# Nanobody replacements at the helical face of an HPr domain

A glycine sits among the leucines and phenylalanines of one target helix, leaving a gap between bulky side chains. The target is an HPr domain-containing protein from Aeribacillus, and next to this hydrophobic patch it presents a proline flanked by glutamates.

Target sequence: MKKHEISVYLTKEMEPEYVISLVHEAIKFNSYILFQTKKLQLNAKSVLSMLGFSAFLEGHVVISAEGEDSLEAVKNLQDFLSPKCSKATSLA

Starting nanobody (VHH): QVQLQESGGGLVQPGGSLRLSCAASGDLFNILYSGWYRQAPGHQRELVAVKTIGDPARYTESVKGRFTISRDNARKMVYLQMNSLKPEDTAVYYCNAVVTLRGAPPGALTLYWGQGTQVTVSS

Predicted starting complex, target first:
């Protein structure tokens, strides 16, 4: 089973419509996809989880995908989130 | 289909309280998520409080301990009790909800917004 992770640094709050669009982007992939922080682990395909907790996703967030399309999934989601990230901080 | 209507806004002095109501009407089957957001002039709309089925309510830090979200599922009502109000709380407050629609495919979830109610806190 392929697994890929990527880190993003979120600097801007996501409006609910943006969060729903993010979930719809994640649903395009077959992989199991998580957004993770020190305190939270969220299923990226769950509208309710993402709406309920996404306002509390700031700073360093790990996006993990497990499945055959896992690389494409993390790259697509990283690109989708780029307007909410600092360019200087996609990082380490 | 579904309409959300806020009420209960107004002018209040610092330290005062208001209770906002959000009435959901129309062909909704169930409310799975409800939230309160606010927008002050010149600012982006921000989260105030959320409640999702099965989870505790969550609040933005600036309102923790002062605001309480609640629901009356039988009446399809969502509330925001606002205590110890500050001038910084001045904004238009919007409710939203994720609902299932009567007659929609299983798993179809739609987000609806209310029209907003003005809250003004000034001495």
């Amino acid at each position: 089973m392929k697994k890929h992770e990527i880190s993003v640094y979120l600097t801007k709050e996501m409006e609910p419509e943006y969060v729903i669009s993010l979930v719809h982007e994640a649903i395009k992939f077959n992989s199991y996809i998580l957004f993770q922080t020190k305190k939270l682990q969220l299923n990226a395909k769950s509208v309710l989880s993402m709406l309920g907790f996404s306002a509390f996703l700031e700073g360093h967030v790990v996006i993990s995908a497990e499945g055959e399309d896992s690389l494409e999934a993390v790259k697509n989601l990283q690109d989708f989130l780029s307007p909410k990230c600092s360019k200087a901080t996609s990082l380490a | 289909q579904v309409q959300l209507q806020e009420s209960g806004g107004g002018l209040v002095q610092p330290g005062g309280s208001l209770r906002l109501s959000c009435a959901a009407s129309g062909d909704l089957f169930n409310i799975l998520y409800s939230g309160w957001y606010r927008q002050a002039p010149g600012h982006q709309r921000e989260l105030v409080a959320v409640k999702t089925i099965g989870d505790p309510a969550r609040y933005t830090e600036s309102v923790k301990g002062r605001f309480t979200i609640s629901r009356d599922n039988a009446r399809k009502m969502v509330y925001l009790q606002m205590n110890s109000l500050k001038p910084e709380d001045t904004a238009v407050y919007y409710c939203n909800a994720v609902v299932t629609l009567r007659g929609a495919p299983p798993g179809a979830l739609t987000l609806y917004w209310g029209q907003g109610t003005q809250v003004t806190v000034s001495s």

All structures and effects on binding here are computed, not measured. Numbering is sequential along each chain and follows no antibody scheme. Each mutant is made from, and compared with, the reference, meaning the best binder so far.

## Asn30 to Gly

Asn30 to Gly is annotated as affinity-neutral in the prediction. Neither residue at this CDR1 position keeps a steady contact with the target, and Asn30 stays.

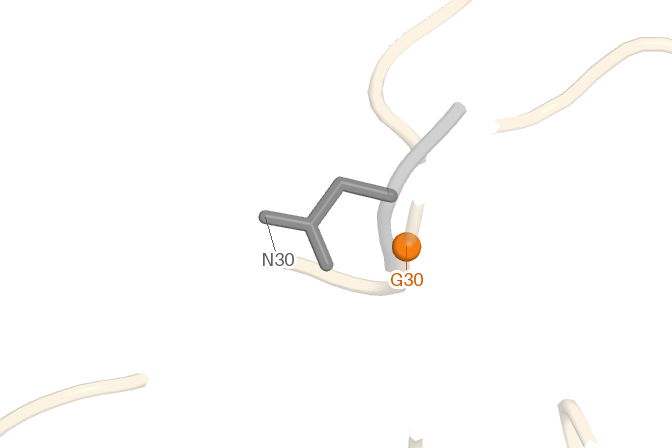
Asn30 to Gly, with the old side chain gray and the new residue orange; target residues, blue in other close-ups, are too distant to appear. Only one of the repeated predictions is pictured each time, with dashes for its possible hydrogen bonds; only those that persist from model to model count as bonds in the text.

## Leu32 to Asp and Leu109 to Asp

Leu32 to Asp with Leu109 to Asp makes predicted binding weaker. In the reference, Leu32 in CDR1 rests on target Leu48, and Leu109 in CDR3 on target Val47. The mutant cannot be placed reliably, perhaps because carboxylates are poor partners for these hydrocarbon side chains. Both leucines stay.

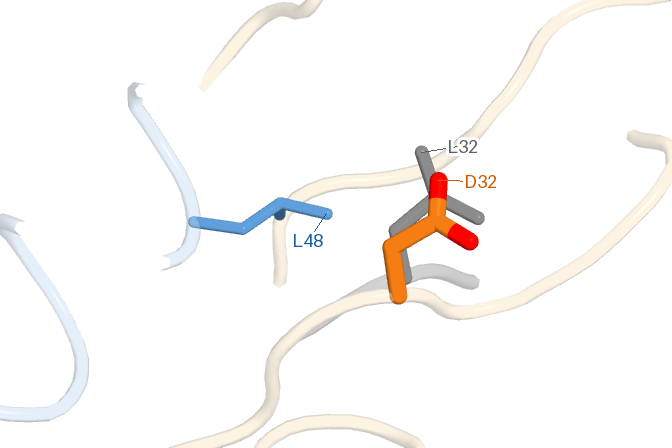
Leu32 to Asp beside target Leu48.

## Leu32 to Gly

Carrying Leu32 to Gly, the binder is expected to attach about as firmly. Contact with target Leu48 nearly vanishes, while binder Val98 gains one with target Leu51. Either Leu32 contributes little or the new contact compensates. The reference is unchanged.

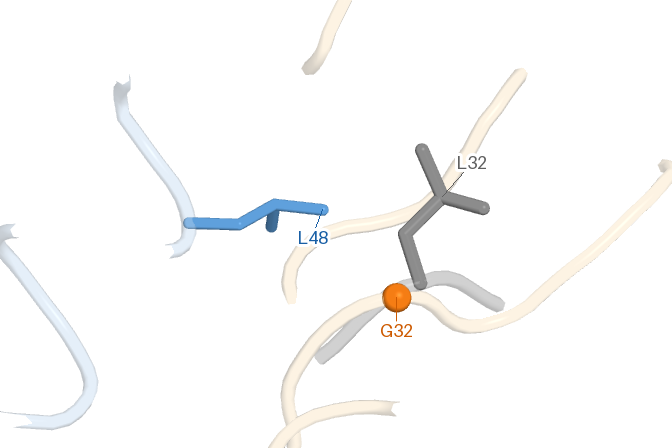
Leu32 to Gly near target Leu48.

## Tyr33 to Pro and Asp55 to Thr

The prediction marks Tyr33 to Pro with Asp55 to Thr as strongly affinity-reducing. Tyr33 in CDR1 covers target Leu51 and Gly52, and Asp55 in CDR2 touches target Phe53. No dependable complex emerges for the mutant, which is dropped. Proline removes the aromatic ring and may distort the loop, though its effect is not isolated.

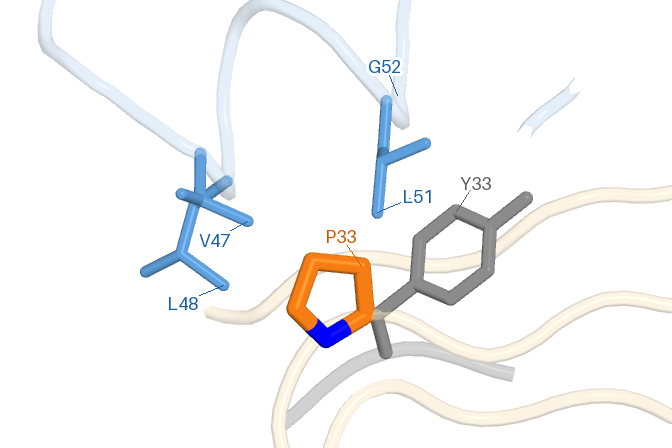
Tyr33 to Pro with target Val47, Leu48, Leu51 and Gly52.

## Tyr33 to Trp and Tyr59 to Phe

Tyr33 to Trp with Tyr59 to Phe makes modelled binding weaker. The larger ring keeps target Leu51 but trades Gly52 for Leu48, while binder position 59 only grazes target Phe56 either way. Binder Leu47 loses its backbone hydrogen bond to target Glu13, and binder Asp55 leaves target Phe53, suggesting that the extra bulk shifts the fit. Neither replacement is kept.

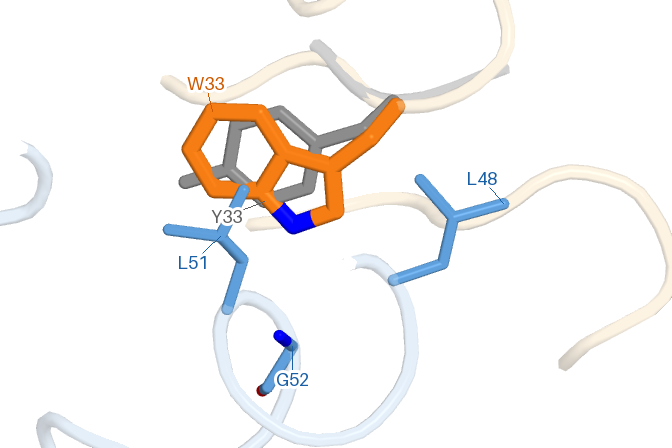
Tyr33 to Trp with target Leu48, Leu51 and Gly52.

## Leu109 to Glu

Carrying Leu109 to Glu, the binder is predicted to attach far less firmly. A charge replaces the hydrophobic partner of target Val47, and the binding geometry becomes uncertain. The likely cost is stripping water from a carboxylate against a nonpolar surface. Leu109 stays.

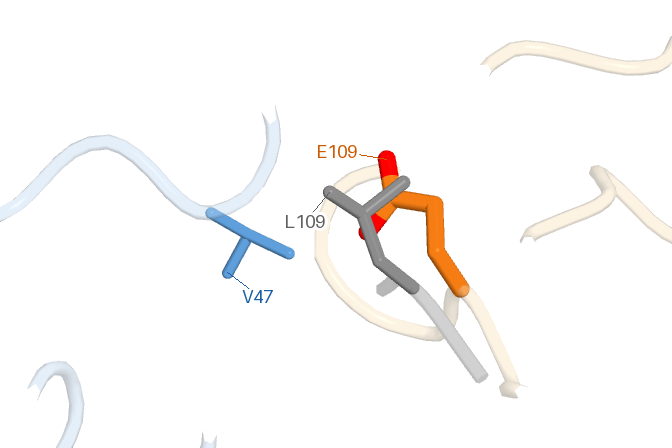
Leu109 to Glu beside target Val47.

## Leu32 to Arg

The computed annotation for Leu32 to Arg is affinity-neutral. Arginine still lies against target Leu48, plausibly using its aliphatic stem while its charge stays in water. With glycine also tolerated, this position looks permissive. The reference keeps Leu32.

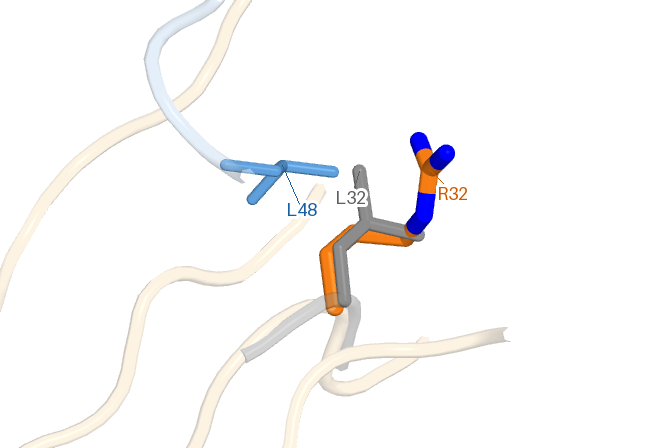
Leu32 to Arg beside target Leu48.

## Tyr33 to Leu and Arg58 to Val

Tyr33 to Leu with Arg58 to Val makes predicted binding much weaker. The pair removes both the ring over target Leu51 and Gly52 and the long CDR2 side chain along target Phe53 and Phe56. Smaller residues may fail to span these surfaces, but there is no trustworthy model to check. The mutant is set aside.

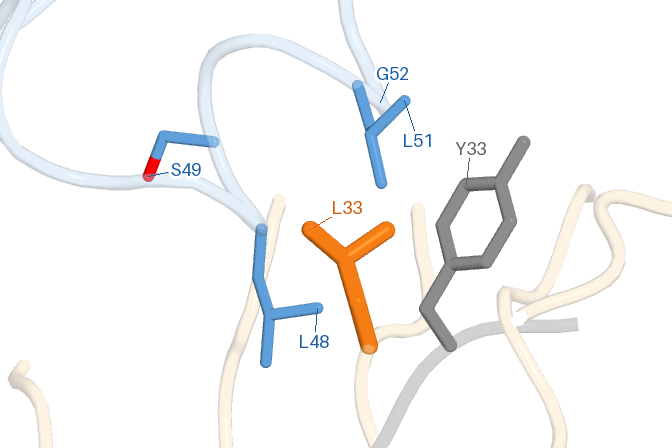
Tyr33 to Leu with target Leu48, Ser49, Leu51 and Gly52.

## Leu111 to Val

Carrying Leu111 to Val, the binder is expected to attach far more firmly. The shorter CDR3 side chain keeps target Pro16 and Glu17 but gives up Ile20, which binder Val98 now reaches. Binder Tyr33 takes over from Tyr37 against target Pro16.

Valine may let the surrounding residues seat better around the proline. That apparently outweighs binder Leu47 losing target Ala55, and binder Glu46 nearing the like charge of target Glu13. This mutant becomes the reference.

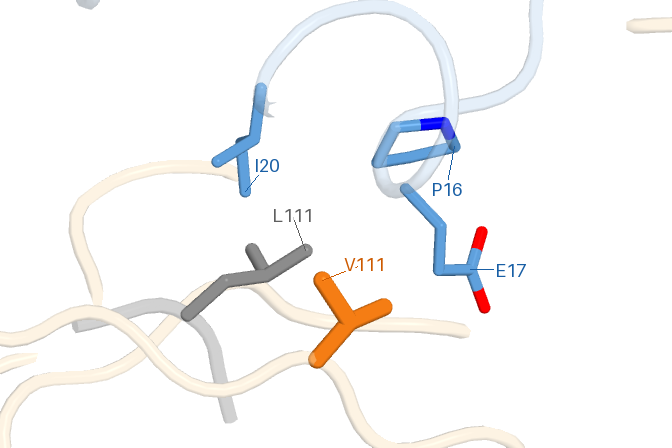
Leu111 to Val with target Pro16, Glu17 and Ile20.

## Arg58 to Met and Tyr59 to His

Arg58 to Met with Tyr59 to His is predicted to be affinity-neutral. Methionine preserves the contacts with target Phe53 and Phe56, suggesting that length matters more here than charge. His59 has no steady contact, and binder Leu47 and Val50 lose target Phe56. The reference stands.

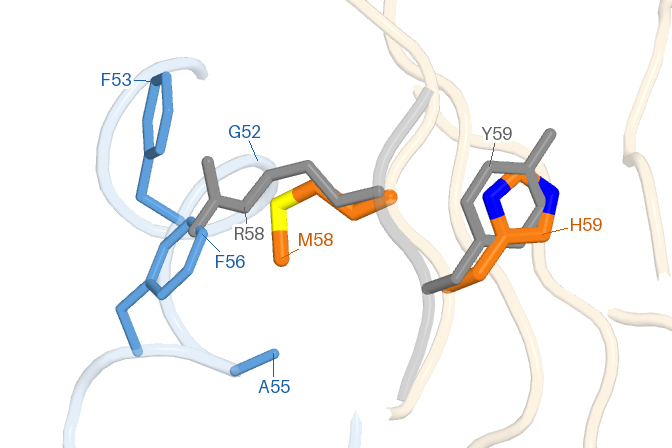
Arg58 to Met and Tyr59 to His with target Gly52, Phe53, Ala55 and Phe56.

## Thr52 to Ala and Val111 to Leu

Thr52 to Ala with Val111 to Leu makes computed binding much weaker. In the reference, Thr52 in CDR2 just brushes target Leu51 and Gly52, while Val111 sits on target Pro16 and Glu17. The mutant has no reliable placement and is dropped. Undoing the favorable valine probably explains much of the loss, although alanine may add to it.

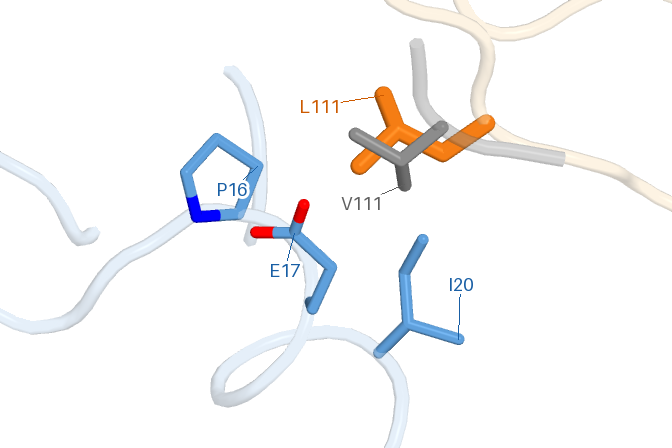
Val111 to Leu with target Pro16, Glu17 and Ile20.

## Phe29 to Ser

Carrying Phe29 to Ser, the binder is modelled to attach with about equal firmness. This CDR1 position has no lasting target contact before or after. Binder Leu47 regains target Ala55 without evident benefit, and Phe29 stays.

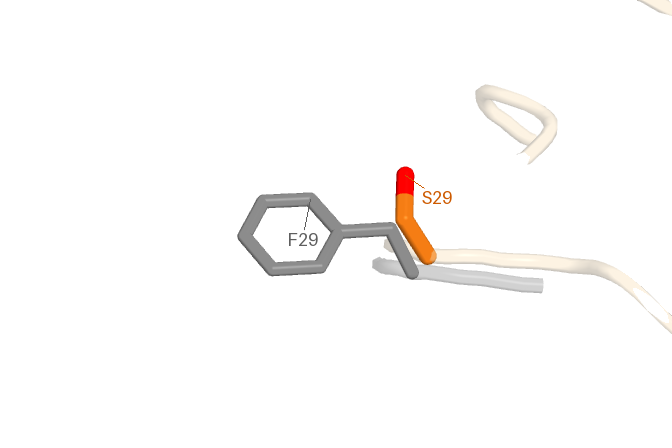
Phe29 to Ser, with no target residue near enough to draw.

## Tyr33 to Thr and Leu109 to Ile

The prediction labels Tyr33 to Thr with Leu109 to Ile strongly affinity-reducing. Isoleucine keeps leucine's contacts with target Ile20 and Val47, whereas threonine loses target Pro16 and scarcely reaches Leu51. Binder Val98 also leaves target Ile20, although binder Tyr37 and Thr52 pick up target Pro16 and Gly52, respectively. The missing ring seems the likelier cause, but is not isolated. Neither replacement is kept.

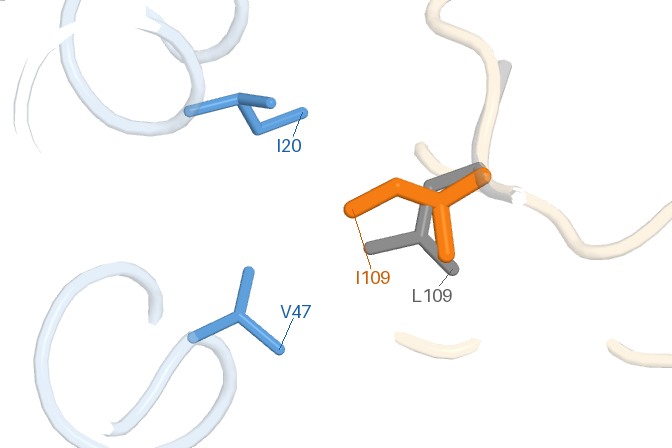
Leu109 to Ile with target Ile20 and Val47.

## Thr52 to Val and Asp55 to Gln

Thr52 to Val with Asp55 to Gln makes predicted binding stronger. Both old residues touch the target only lightly. Valine swaps a hydroxyl for a methyl and nestles against target Leu48 and Leu51, while glutamine, longer than aspartate and able to donate a hydrogen bond, forms one to the backbone of Leu48. Binder Ile53 joins in on that leucine, and binder Leu47 regains target Ala55. Either replacement may drive the gain, and both enter the reference.

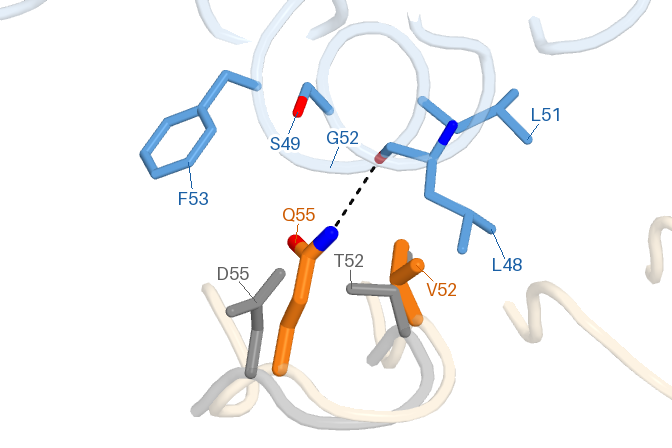
Thr52 to Val and Asp55 to Gln with target Leu48, Ser49, Leu51, Gly52 and Phe53.

## Arg58 to Ile and Val111 to Lys

Carrying Arg58 to Ile and Val111 to Lys, the binder is expected to attach far less firmly. Isoleucine may lack arginine's reach across target Gly52, Phe53 and Phe56. Lysine may be too long for valine's place at target Pro16 and Glu17, despite the complementary charge. The modelled complex is too uncertain to confirm either idea, and the reference stands.

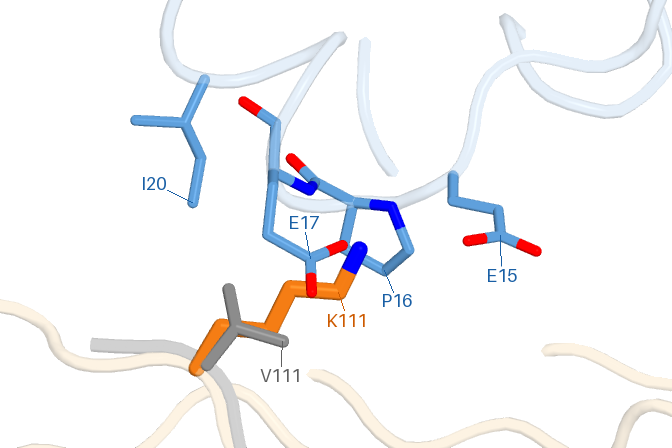
Val111 to Lys, laid onto the reference pose, with target Glu15, Pro16, Glu17 and Ile20.

## Asn96 to Lys and Val111 to Ile

Asn96 to Lys with Val111 to Ile is computed to be strongly affinity-reducing. Where Asn96 in CDR3 hardly meets target Pro16, lysine lies against it and forms salt bridges with target Glu15 and Glu17. Ile111, however, keeps only Glu17 and loses Pro16.

The binder also loses the Arg45 salt bridge to target Glu15, the Leu47 backbone hydrogen bond to target Glu13, and the Val52 contact with target Leu48. The added bulk seems to disrupt more than the new charge pairs repay, and the mutant is dropped.

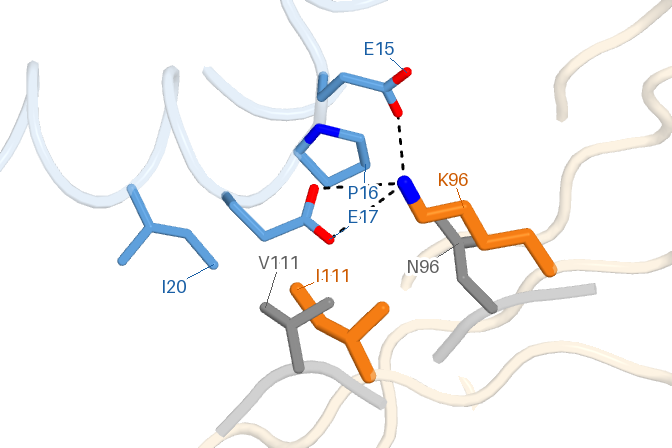
Val111 to Ile and Asn96 to Lys with target Glu15, Pro16, Glu17 and Ile20.

## Val50 to Leu and Tyr59 to His

Val50 to Leu with Tyr59 to His makes modelled binding stronger. The longer Leu50 in CDR2 keeps target Phe56 and reaches Gly52, where the lack of a side chain presumably leaves room. His59, like tyrosine, only skims target Phe56, and binder Leu47 loses target Ala55. The contacts point toward leucine, but no mutant tests it alone. Both replacements enter the reference.

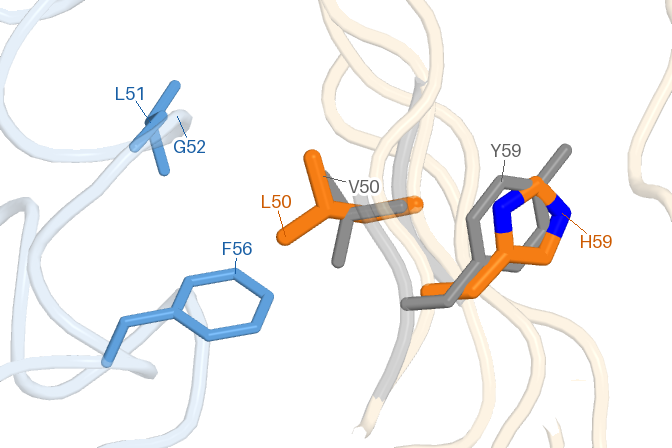
Val50 to Leu and Tyr59 to His with target Leu51, Gly52 and Phe56.

## The design with Leu50, Val52, Gln55, His59 and Val111

The best design overall combines Val50 to Leu, Thr52 to Val, Asp55 to Gln, Tyr59 to His and Leu111 to Val. It is predicted to bind far better than the starting nanobody, with a confidently modelled interface.

Final sequence: QVQLQESGGGLVQPGGSLRLSCAASGDLFNILYSGWYRQAPGHQRELVALKVIGQPARHTESVKGRFTISRDNARKMVYLQMNSLKPEDTAVYYCNAVVTLRGAPPGALTVYWGQGTQVTVSS

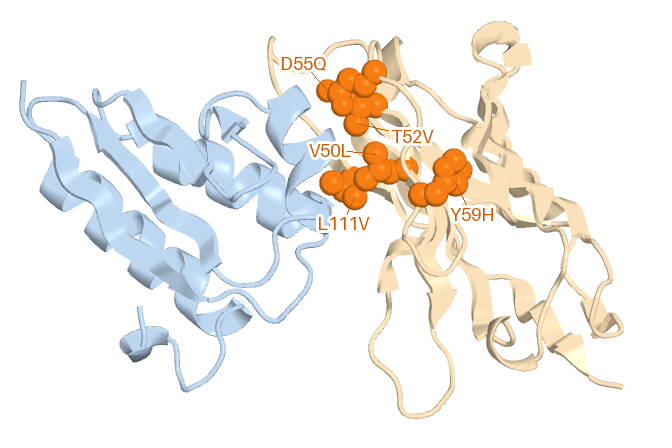
The final complex, with the target pale blue, the binder pale orange and side chains that differ from the start as orange spheres.

## What this target wants from a binder

The predictions favor closely fitted, largely nonpolar side chains. Around target Pro16, Ile20 and Val47, that means a compact binder Val111, supported by Val98 and a hydrophobic Leu109. Binder Tyr33 spans target Pro16 and Leu51, and every mutant replacing it fares worse, though each carries a second change.

Along target Leu48 to Phe56, the favored binder offers aliphatic Leu50, Val52 and Ile53, a hydrogen bond donor at 55 and a long side chain at 58. Its framework meets the acidic edge, with Arg45 pairing with target Glu15, Trp113 hydrogen bonding to target Glu17, and Leu47 making a backbone hydrogen bond to target Glu13.

Binder positions 29, 30 and 32 appear tolerant. The predictions argue against acidic residues at 109, anything larger than valine at 111, and salt bridges gained at the expense of the existing fit.